A glutamate on a loop of the target, a sulfur carrier protein from Reichenbachiella, stands out at this binding site: the starting antibody Fv hydrogen-bonds to it through both backbone and side chain. Around it lie polar loop residues and several hydrophobic side chains.

Target sequence: MKVKLNDREIQIHTENNQLIELMKTNQLYHESGIAVAINEEILPRTIWEQYQVQDNDNILIITATQGG

Starting Fv: VH: EVQLQQSGAELVKPGASVKLSCKASGYSFILYNIHWVKQRPGRGLEWIGRINTFDDSTKYNEKFKSKATLTVDKPSSTAYMQLSSLTSEDSAVYYCARIRIVGKYALDYWGQGTTLTVSS VL: QAVVTQESALTTSPGETVTLTCRSSTGAVTTGYYANWVQEKPDHLFTGLIGGTSNRLPGVPARFSGSLIGNKAALTITGAQTEDEAIYFCALVSKYVTVFGGGTKLTVL

The predicted pose of the binder on its target:
Amino acid sequence: MKVKLNDREIQIHTENNQLIELMKTNQLYHESGIAVAINEEILPRTIWEQYQVQDNDNILIITATQGG
Amino acid sequence: EVQLQQSGAELVKPGASVKLSCKASGYSFILYNIHWVKQRPGRGLEWIGRINTFDDSTKYNEKFKSKATLTVDKPSSTAYMQLSSLTSEDSAVYYCARIRIVGKYALDYWGQGTTLTVSS
Amino acid sequence: QAVVTQESALTTSPGETVTLTCRSSTGAVTTGYYANWVQEKPDHLFTGLIGGTSNRLPGVPARFSGSLIGNKAALTITGAQTEDEAIYFCALVSKYVTVFGGGTKLTVL
Repeated sequence: MKVKLNDREIQIHTENNQLIELMKTNQLYHESGIAVAINEEILPRTIWEQYQVQDNDNILIITATQGG
Repeated sequence: EVQLQQSGAELVKPGASVKLSCKASGYSFILYNIHWVKQRPGRGLEWIGRINTFDDSTKYNEKFKSKATLTVDKPSSTAYMQLSSLTSEDSAVYYCARIRIVGKYALDYWGQGTTLTVSS
Repeated sequence: QAVVTQESALTTSPGETVTLTCRSSTGAVTTGYYANWVQEKPDHLFTGLIGGTSNRLPGVPARFSGSLIGNKAALTITGAQTEDEAIYFCALVSKYVTVFGGGTKLTVL
């Protein structure tokens, strides 16, 4: 399957489609200071471990390192 | 395989209440909202509302706010719709369907429908 | 309340390309709404065809495609088949509400 991760197309195997593993493999997982949007909607952190990415998902990892 | 198995047909009297069920299997229940839809002959489909299966939050069509109450039982992966103060206008086939909890919304799987007959 | 309008009926022949349309009374089908196309066959058999406006759902034949044409959502059947005779509902889905159209009866002769 193909997904977008931070505007980059990535090929993912259907049997290895867990969001958490995708984030870790791409060095985007952090314990704090990040949020995940799927198709322009915030995915609650409590669901991340159960979320399986779907074909054509647009995944945006948002880093909250500095605020205004 | 994804399935939404609905409860059997109901025959009820005016003024009564009924609780319809929709049992989900073959997927992670909390990743999809459950939507409820009414179909009467010649009247097409009417959206009743939806329930978020993770946090129990609901959205209702204004027309159905005082008629329908949506709940879920997470351990059994079952959604419920209670219809109150039944009249002949509530005689219809009622469907459940799922939509993913985050964007690119898709009504991909539907239950088989439950026929409700309200007879005087 | 938004009203979603579809053609009431269309007739086509096997092998022909036919396009069903779906418009909102509030204007263009735009961001925040995803068009869905659902097929109803006899005995209340509902099958999702298109979700997310243009995403063909798993197991749906390649002859079905979803798009936006001007201000409308469209379902195109390229090379219609006799088993495609059915009622086709459009739904506009947002995080707040879902609105169904009246359905299009497609006849394939």

Every structure and effect described here comes from computational prediction, not from measurement. Binder residues carry H: for the heavy chain or L: for the light chain, and target residues have no prefix. Numbering runs sequentially along each chain and follows no antibody scheme.

At the start, CDR-H3 meets that glutamate, E41, and also reaches I38, N39, L43, I47, Y51, Q54, N56 and D57. CDR-H1 rests against Q50 and Y51, and H:F54 of CDR-H2 lies on the helical I47. Each trial alters the parent, meaning the best design so far, and is judged against it.

Trial 1 combines H:R100H and H:Y105L in CDR-H3 and is predicted to be very harmful. In the parent, H:R100 forms a salt bridge with D57, hydrogen-bonds to Y51 and lies against Q54, while H:Y105 hydrogen-bonds to E41. Histidine is shorter than arginine and mostly neutral, and leucine has no hydroxyl. The variant cannot be placed reliably on the target, and either substitution could be responsible.

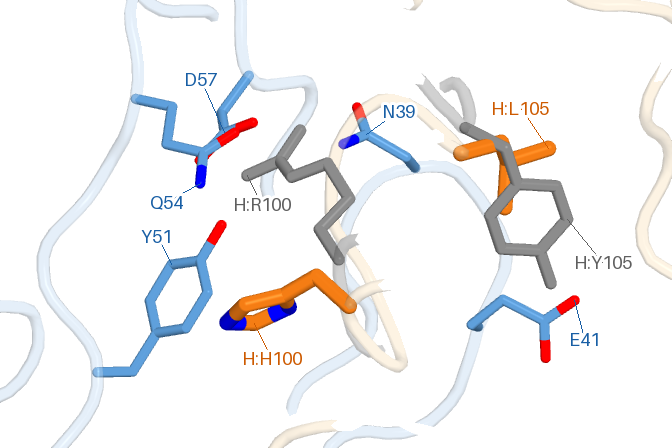
H:R100H and H:Y105L near N39, E41, Y51, Q54 and D57, with old side chains in gray, new ones in orange and target residues in blue. Throughout, dashed lines are the polar contacts of just the one model drawn; some don't hold up in repeat predictions, and the text doesn't count them.

Trial 2 makes H:R100Y alone, with a harmful predicted effect. Tyrosine is large and can donate a hydrogen bond, but it offers D57 no positive charge. Losing the salt bridge is a likely cause, although the variant's own contacts are too uncertain to read.

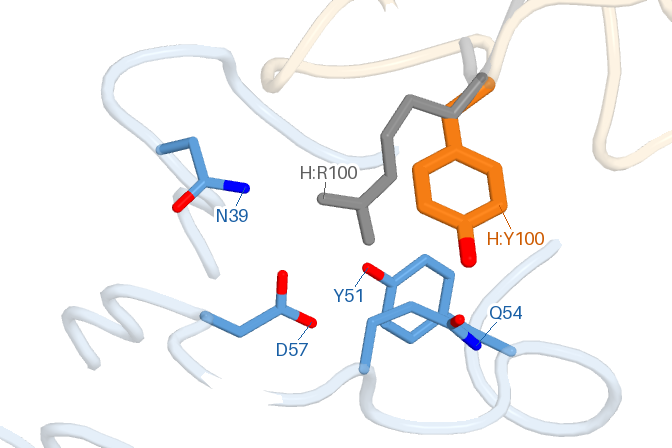
H:R100Y beside the target's N39, Y51, Q54 and D57.

In trial 3, the CDR-H1 pair H:L31F and H:Y32L is predicted to do severe harm. H:L31 sits against Q50 and Y51 in the parent, and H:Y32 just grazes Q54. A rigid ring may fit poorly at H:31, or the tyrosine may matter more than its faint contact suggests. No dependable pose emerges to settle the question.

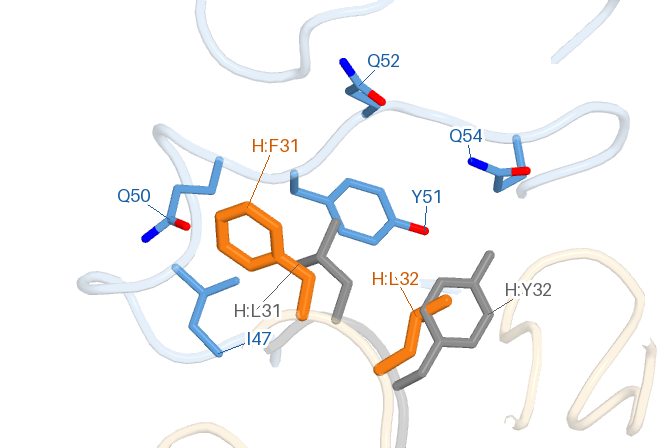
H:L31F and H:Y32L laid onto the parent's pose, with I47, Q50, Y51, Q52 and Q54.

Trial 4 joins H:S28I in CDR-H1 to H:Y105H, and the prediction is strongly harmful. The serine only brushes Q50, whereas the tyrosine bonds to E41. Histidine can also donate a hydrogen bond, but may fall short of the carboxylate. With the complex poorly defined, the bulkier isoleucine cannot be cleared of blame either.

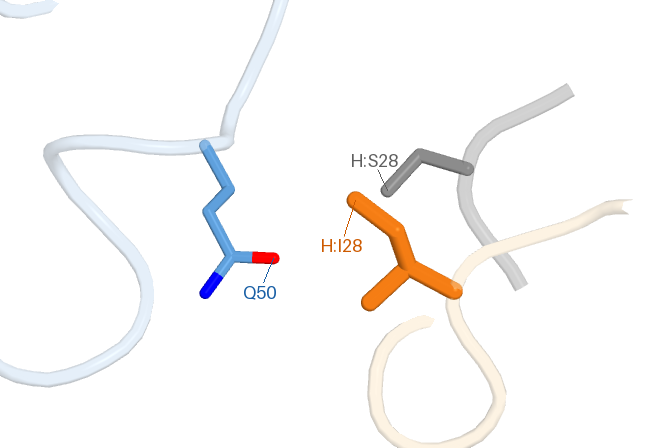
H:S28I next to the target's Q50.

H:I30W, in trial 5, is predicted to be very harmful. This CDR-H1 isoleucine rests on Q50, and the tryptophan variant finds no convincing placement. Both side chains are hydrophobic, so the size and shape of the indole ring are the more plausible problem.

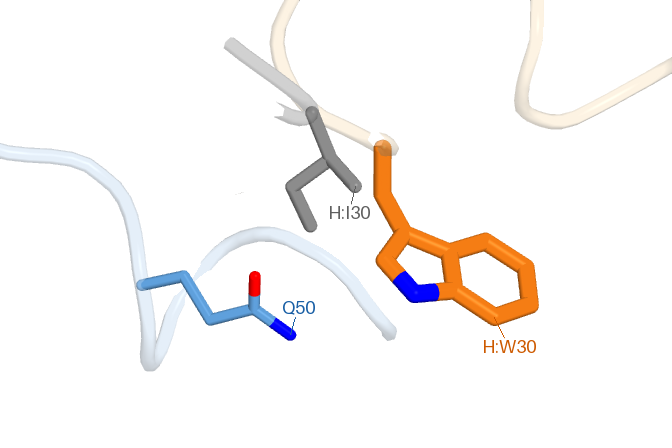
H:I30W with the target's Q50.

Trial 6 introduces H:R100P, and the predicted harm is large. Proline can reproduce neither the salt bridge to D57 nor the hydrogen bond to Y51. It also removes a backbone NH and restricts the backbone, which might distort CDR-H3, though there is no trustworthy structure to confirm this.

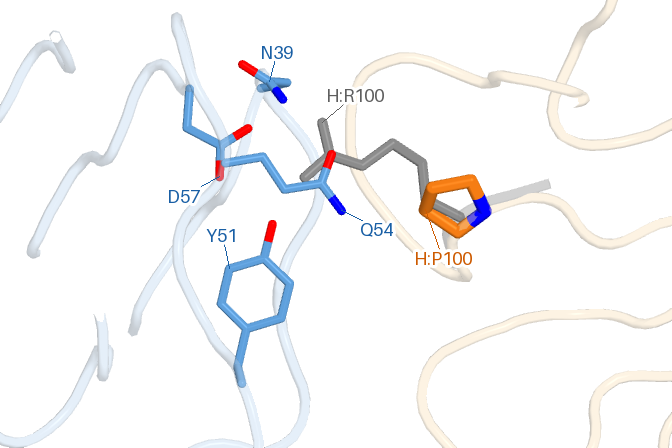
H:R100P among N39, Y51, Q54 and D57 of the target.

Trial 7 pairs H:L31R with L:K95T in CDR-L3, a combination predicted to be highly harmful. A long, charged side chain replaces the leucine lying against Q50 and Y51, and a positive charge disappears from the fringe of E41. Crowding at the first site or weaker attraction at the second could contribute, but the variant's position is unresolved.

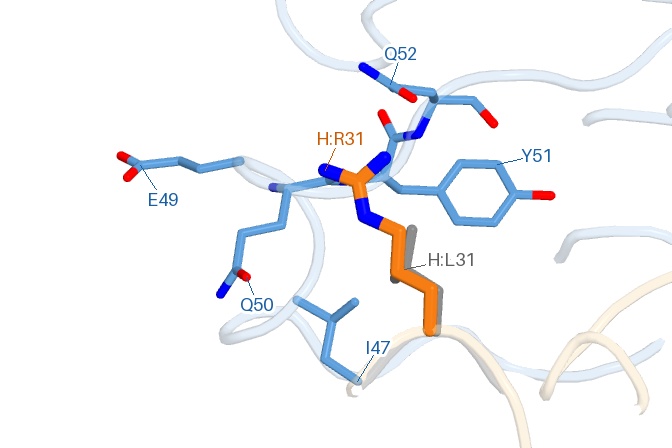
H:L31R laid onto the parent's pose, with I47, E49, Q50, Y51 and Q52.

For trial 8, H:Y105D is predicted to be very harmful. A hydrogen-bond donor to E41 gives way to a short, negatively charged side chain. No reliable complex results, but aspartate would be expected both to lose the bond and to repel the glutamate.

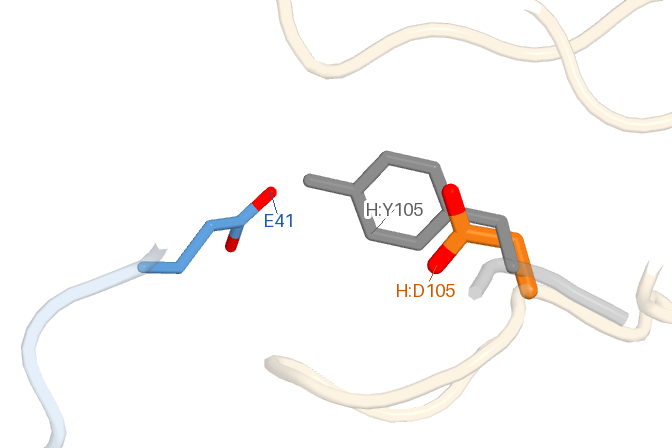
H:Y105D and the target's E41.

Trial 9 tests H:Y105F, which is also predicted to be severely harmful. Phenylalanine keeps the ring and lacks only the hydroxyl, yet the antibody no longer settles into a clear pose. Such a minimal substitution is especially informative, because it points to the hydrogen bond with E41 as the feature that matters.

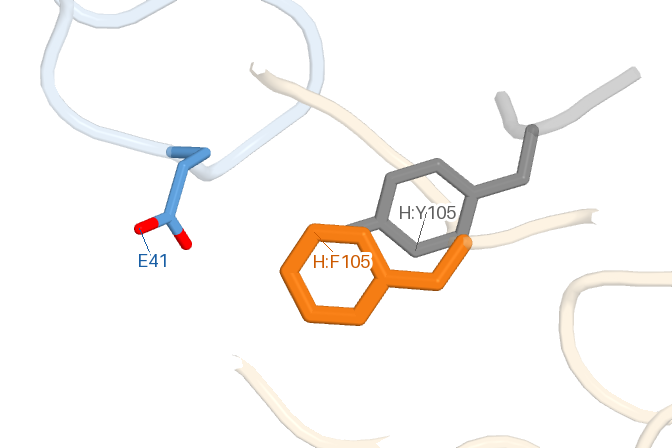
H:Y105F beside the target's E41.

In trial 10, H:L31I and H:Y32N together are predicted to be very harmful. Isoleucine preserves the hydrophobic character facing Q50 and Y51 but branches closer to the backbone, and asparagine removes the ring near Q54. The new contacts are uncertain. As in trial 3, H:Y32 is lost, but neither trial isolates its role.

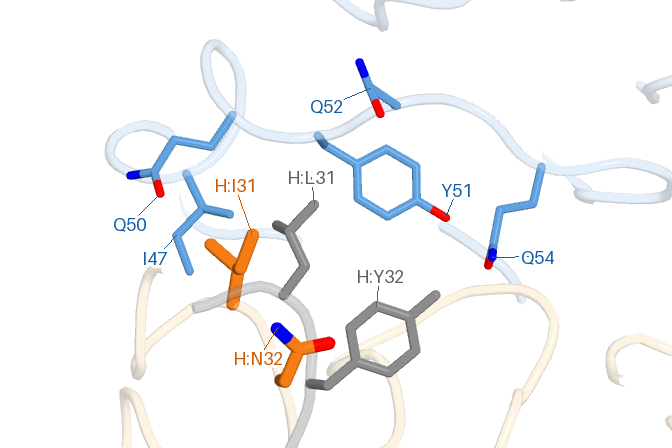
H:L31I and H:Y32N with I47, Q50, Y51, Q52 and Q54.

Trial 11, H:I30E, comes out as harmful in the prediction. A carboxylate, which is costly to shield from water, replaces the nonpolar surface against Q50, and the variant lacks a credible pose. Taken with the tryptophan result, this suggests that H:30 suits a hydrophobic side chain of moderate size.

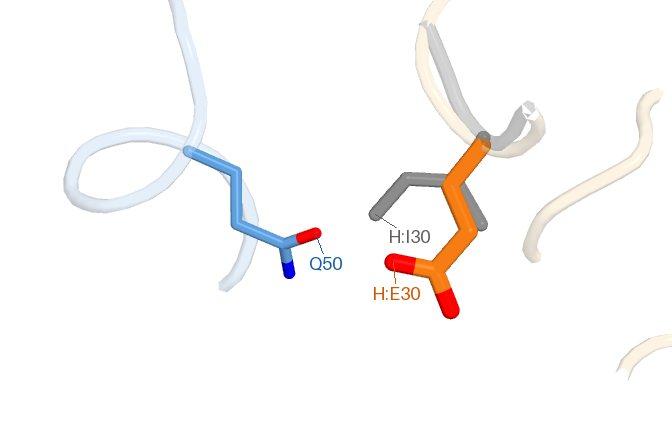
H:I30E laid onto the parent's pose near Q50.

Trial 12 makes H:I101L in CDR-H3 and is predicted to be helpful. Isoleucine sits against I47, whereas leucine only skims E41, L43 and I47, so the local contacts do not explain the gain. Elsewhere, H:L31 now meets Q52 and H:Y32 gains a hydrogen bond to Q54. Moving the branch point may let CDR-H1 settle more favorably on the target. H:I101L is carried forward in the new parent.

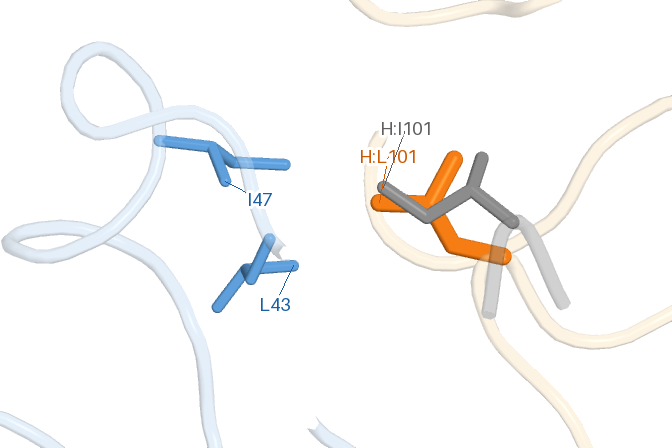
H:I101L with the target's L43 and I47.

Trial 13 adds H:L31N and H:I99T, a pair predicted to be helpful. Like the leucine, H:N31 lies against Y51 and Q52, but it also hydrogen-bonds to the backbone of Q50 and Q52. A small amide is a natural partner for the exposed peptide groups of a loop. At H:99 in CDR-H3, neither side chain makes steady contact with the target.

Nearby, H:R100 gains a hydrogen bond to the D55 backbone, and H:V102 bonds to N39 through its own backbone while losing its contact with L43. Asparagine offers the more direct explanation, but threonine could be adjusting CDR-H3, so the credit belongs to the pair. Both substitutions join H:I101L in the parent.

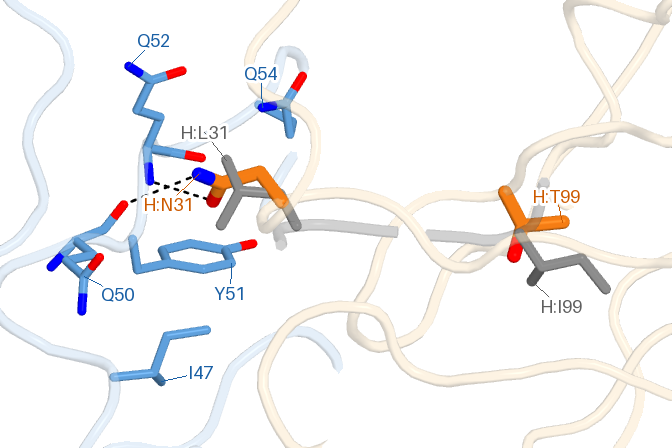
H:L31N and H:I99T with I47, Q50, Y51, Q52 and Q54.

In trial 14, H:N31K is predicted to be very harmful. Lysine can donate hydrogen bonds, but from the end of a long, flexible chain, and it probably cannot match asparagine's close fit to the backbone of Q50 and Q52. Where this variant would sit remains unclear.

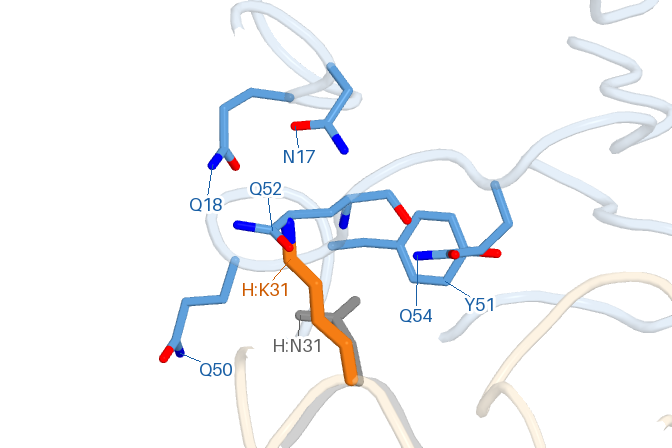
H:N31K laid onto the parent's pose, with N17, Q18, Q50, Y51, Q52 and Q54.

L:K95R, in trial 15, is predicted to be harmless, leaving the design about level with the parent. Lysine makes only glancing contact with E41, while arginine rests against it and keeps the positive charge. The closer contact brings no evident benefit, and the parent retains lysine.

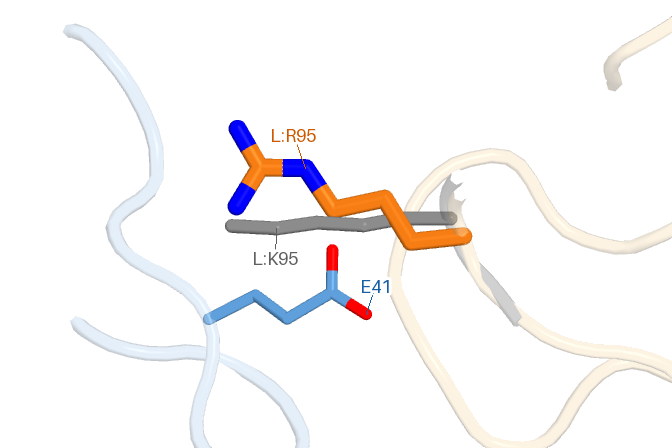
L:K95R next to the target's E41.

Trial 16 combines H:Y32F with H:V102T, and the predicted effect is very harmful. Without its hydroxyl, H:F32 loses the hydrogen bond to Q54 and hardly reaches that residue. In CDR-H3, H:T102 still lies against E41 and picks up L43, but loses valine's contact with the strand residue I38 and the backbone hydrogen bond to N39. Threonine resembles valine in shape, yet its hydroxyl may be a poor neighbor for I38. Either set of losses could account for the result.

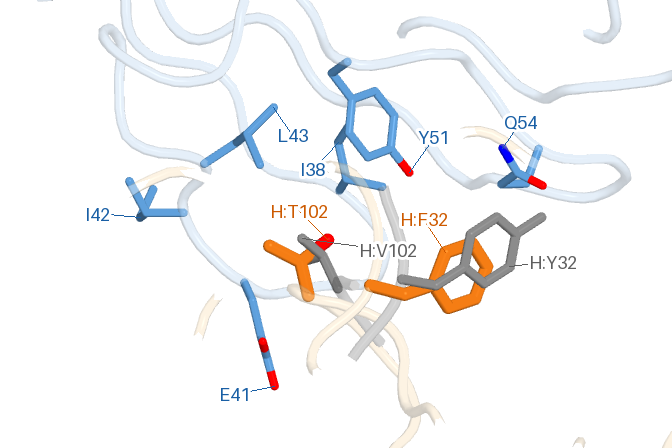
H:V102T and H:Y32F with I38, E41, I42, L43, Y51 and Q54.

Trial 17 brings H:G103T and H:Y105N into CDR-H3 and is predicted to do great harm. Both original residues hydrogen-bond to E41, the glycine through its backbone. Threonine adds bulk there, and asparagine has much less reach than tyrosine. Both bonds may suffer, although the modelled complex is too uncertain to show it.

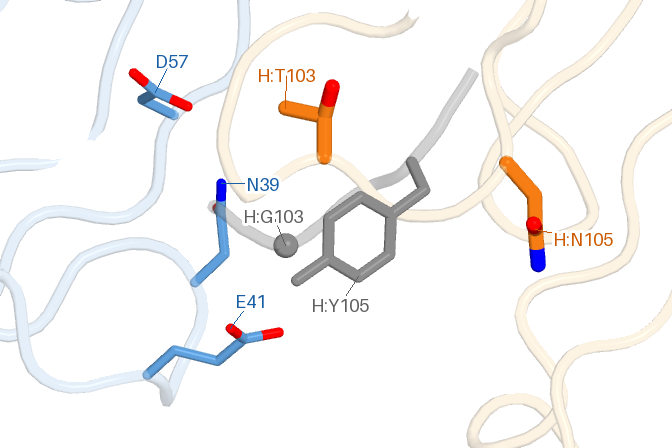
H:G103T and H:Y105N laid onto the parent's pose, with N39, E41 and D57.

Trial 18 makes H:G103S alone, and it too is predicted to be very harmful. Serine could in principle keep the backbone bond to E41, yet the variant has no well-defined pose. There may be no room for a side chain, or the loop may need backbone angles that only glycine adopts easily.

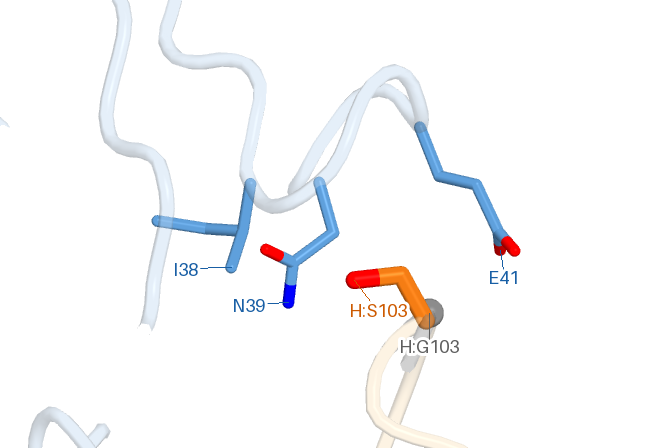
H:G103S near the target's I38, N39 and E41.

The best design overall comes from trial 13 and carries H:L31N, H:I99T and H:I101L. It is predicted to be far better than the start, and its modelled interface is moderately confident.

Final Fv: VH: EVQLQQSGAELVKPGASVKLSCKASGYSFINYNIHWVKQRPGRGLEWIGRINTFDDSTKYNEKFKSKATLTVDKPSSTAYMQLSSLTSEDSAVYYCARTRLVGKYALDYWGQGTTLTVSS VL: QAVVTQESALTTSPGETVTLTCRSSTGAVTTGYYANWVQEKPDHLFTGLIGGTSNRLPGVPARFSGSLIGNKAALTITGAQTEDEAIYFCALVSKYVTVFGGGTKLTVL

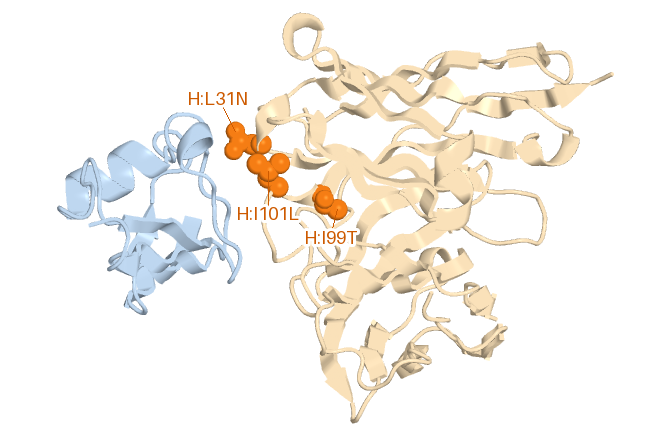
The whole final complex, with the target in pale blue, the binder in pale orange and side chains that differ from the start as orange spheres.

Against this target, the predictions favor well-placed hydrogen bonds, with CDR-H3 carrying much of the interface. E41 is best served by glycine at H:103 and tyrosine, with its hydroxyl, at H:105. Arginine at H:100 pairs with D57 and reaches the D55 backbone. Valine at H:102 covers I38, though it is changed only alongside another residue. Leucine is preferred to isoleucine at H:101, apparently for its effect on contacts elsewhere. H:K104, against N39 and the N56 backbone, and H:F54, on T46 and I47, also belong to the interface but are untested.

Along the target loop from Q50 to Q54, the favored CDR-H1 has a medium-sized hydrophobic residue at H:30, a backbone-binding asparagine at H:31 (introduced together with threonine at H:99), and a tyrosine at H:32 that can bond to Q54. L:95 accepts either lysine or arginine. The predictions argue against bulk or negative charge at H:30, long cationic side chains at H:31, replacing the arginine at H:100, adding even a small side chain at H:103, and removing the hydroxyl at H:105.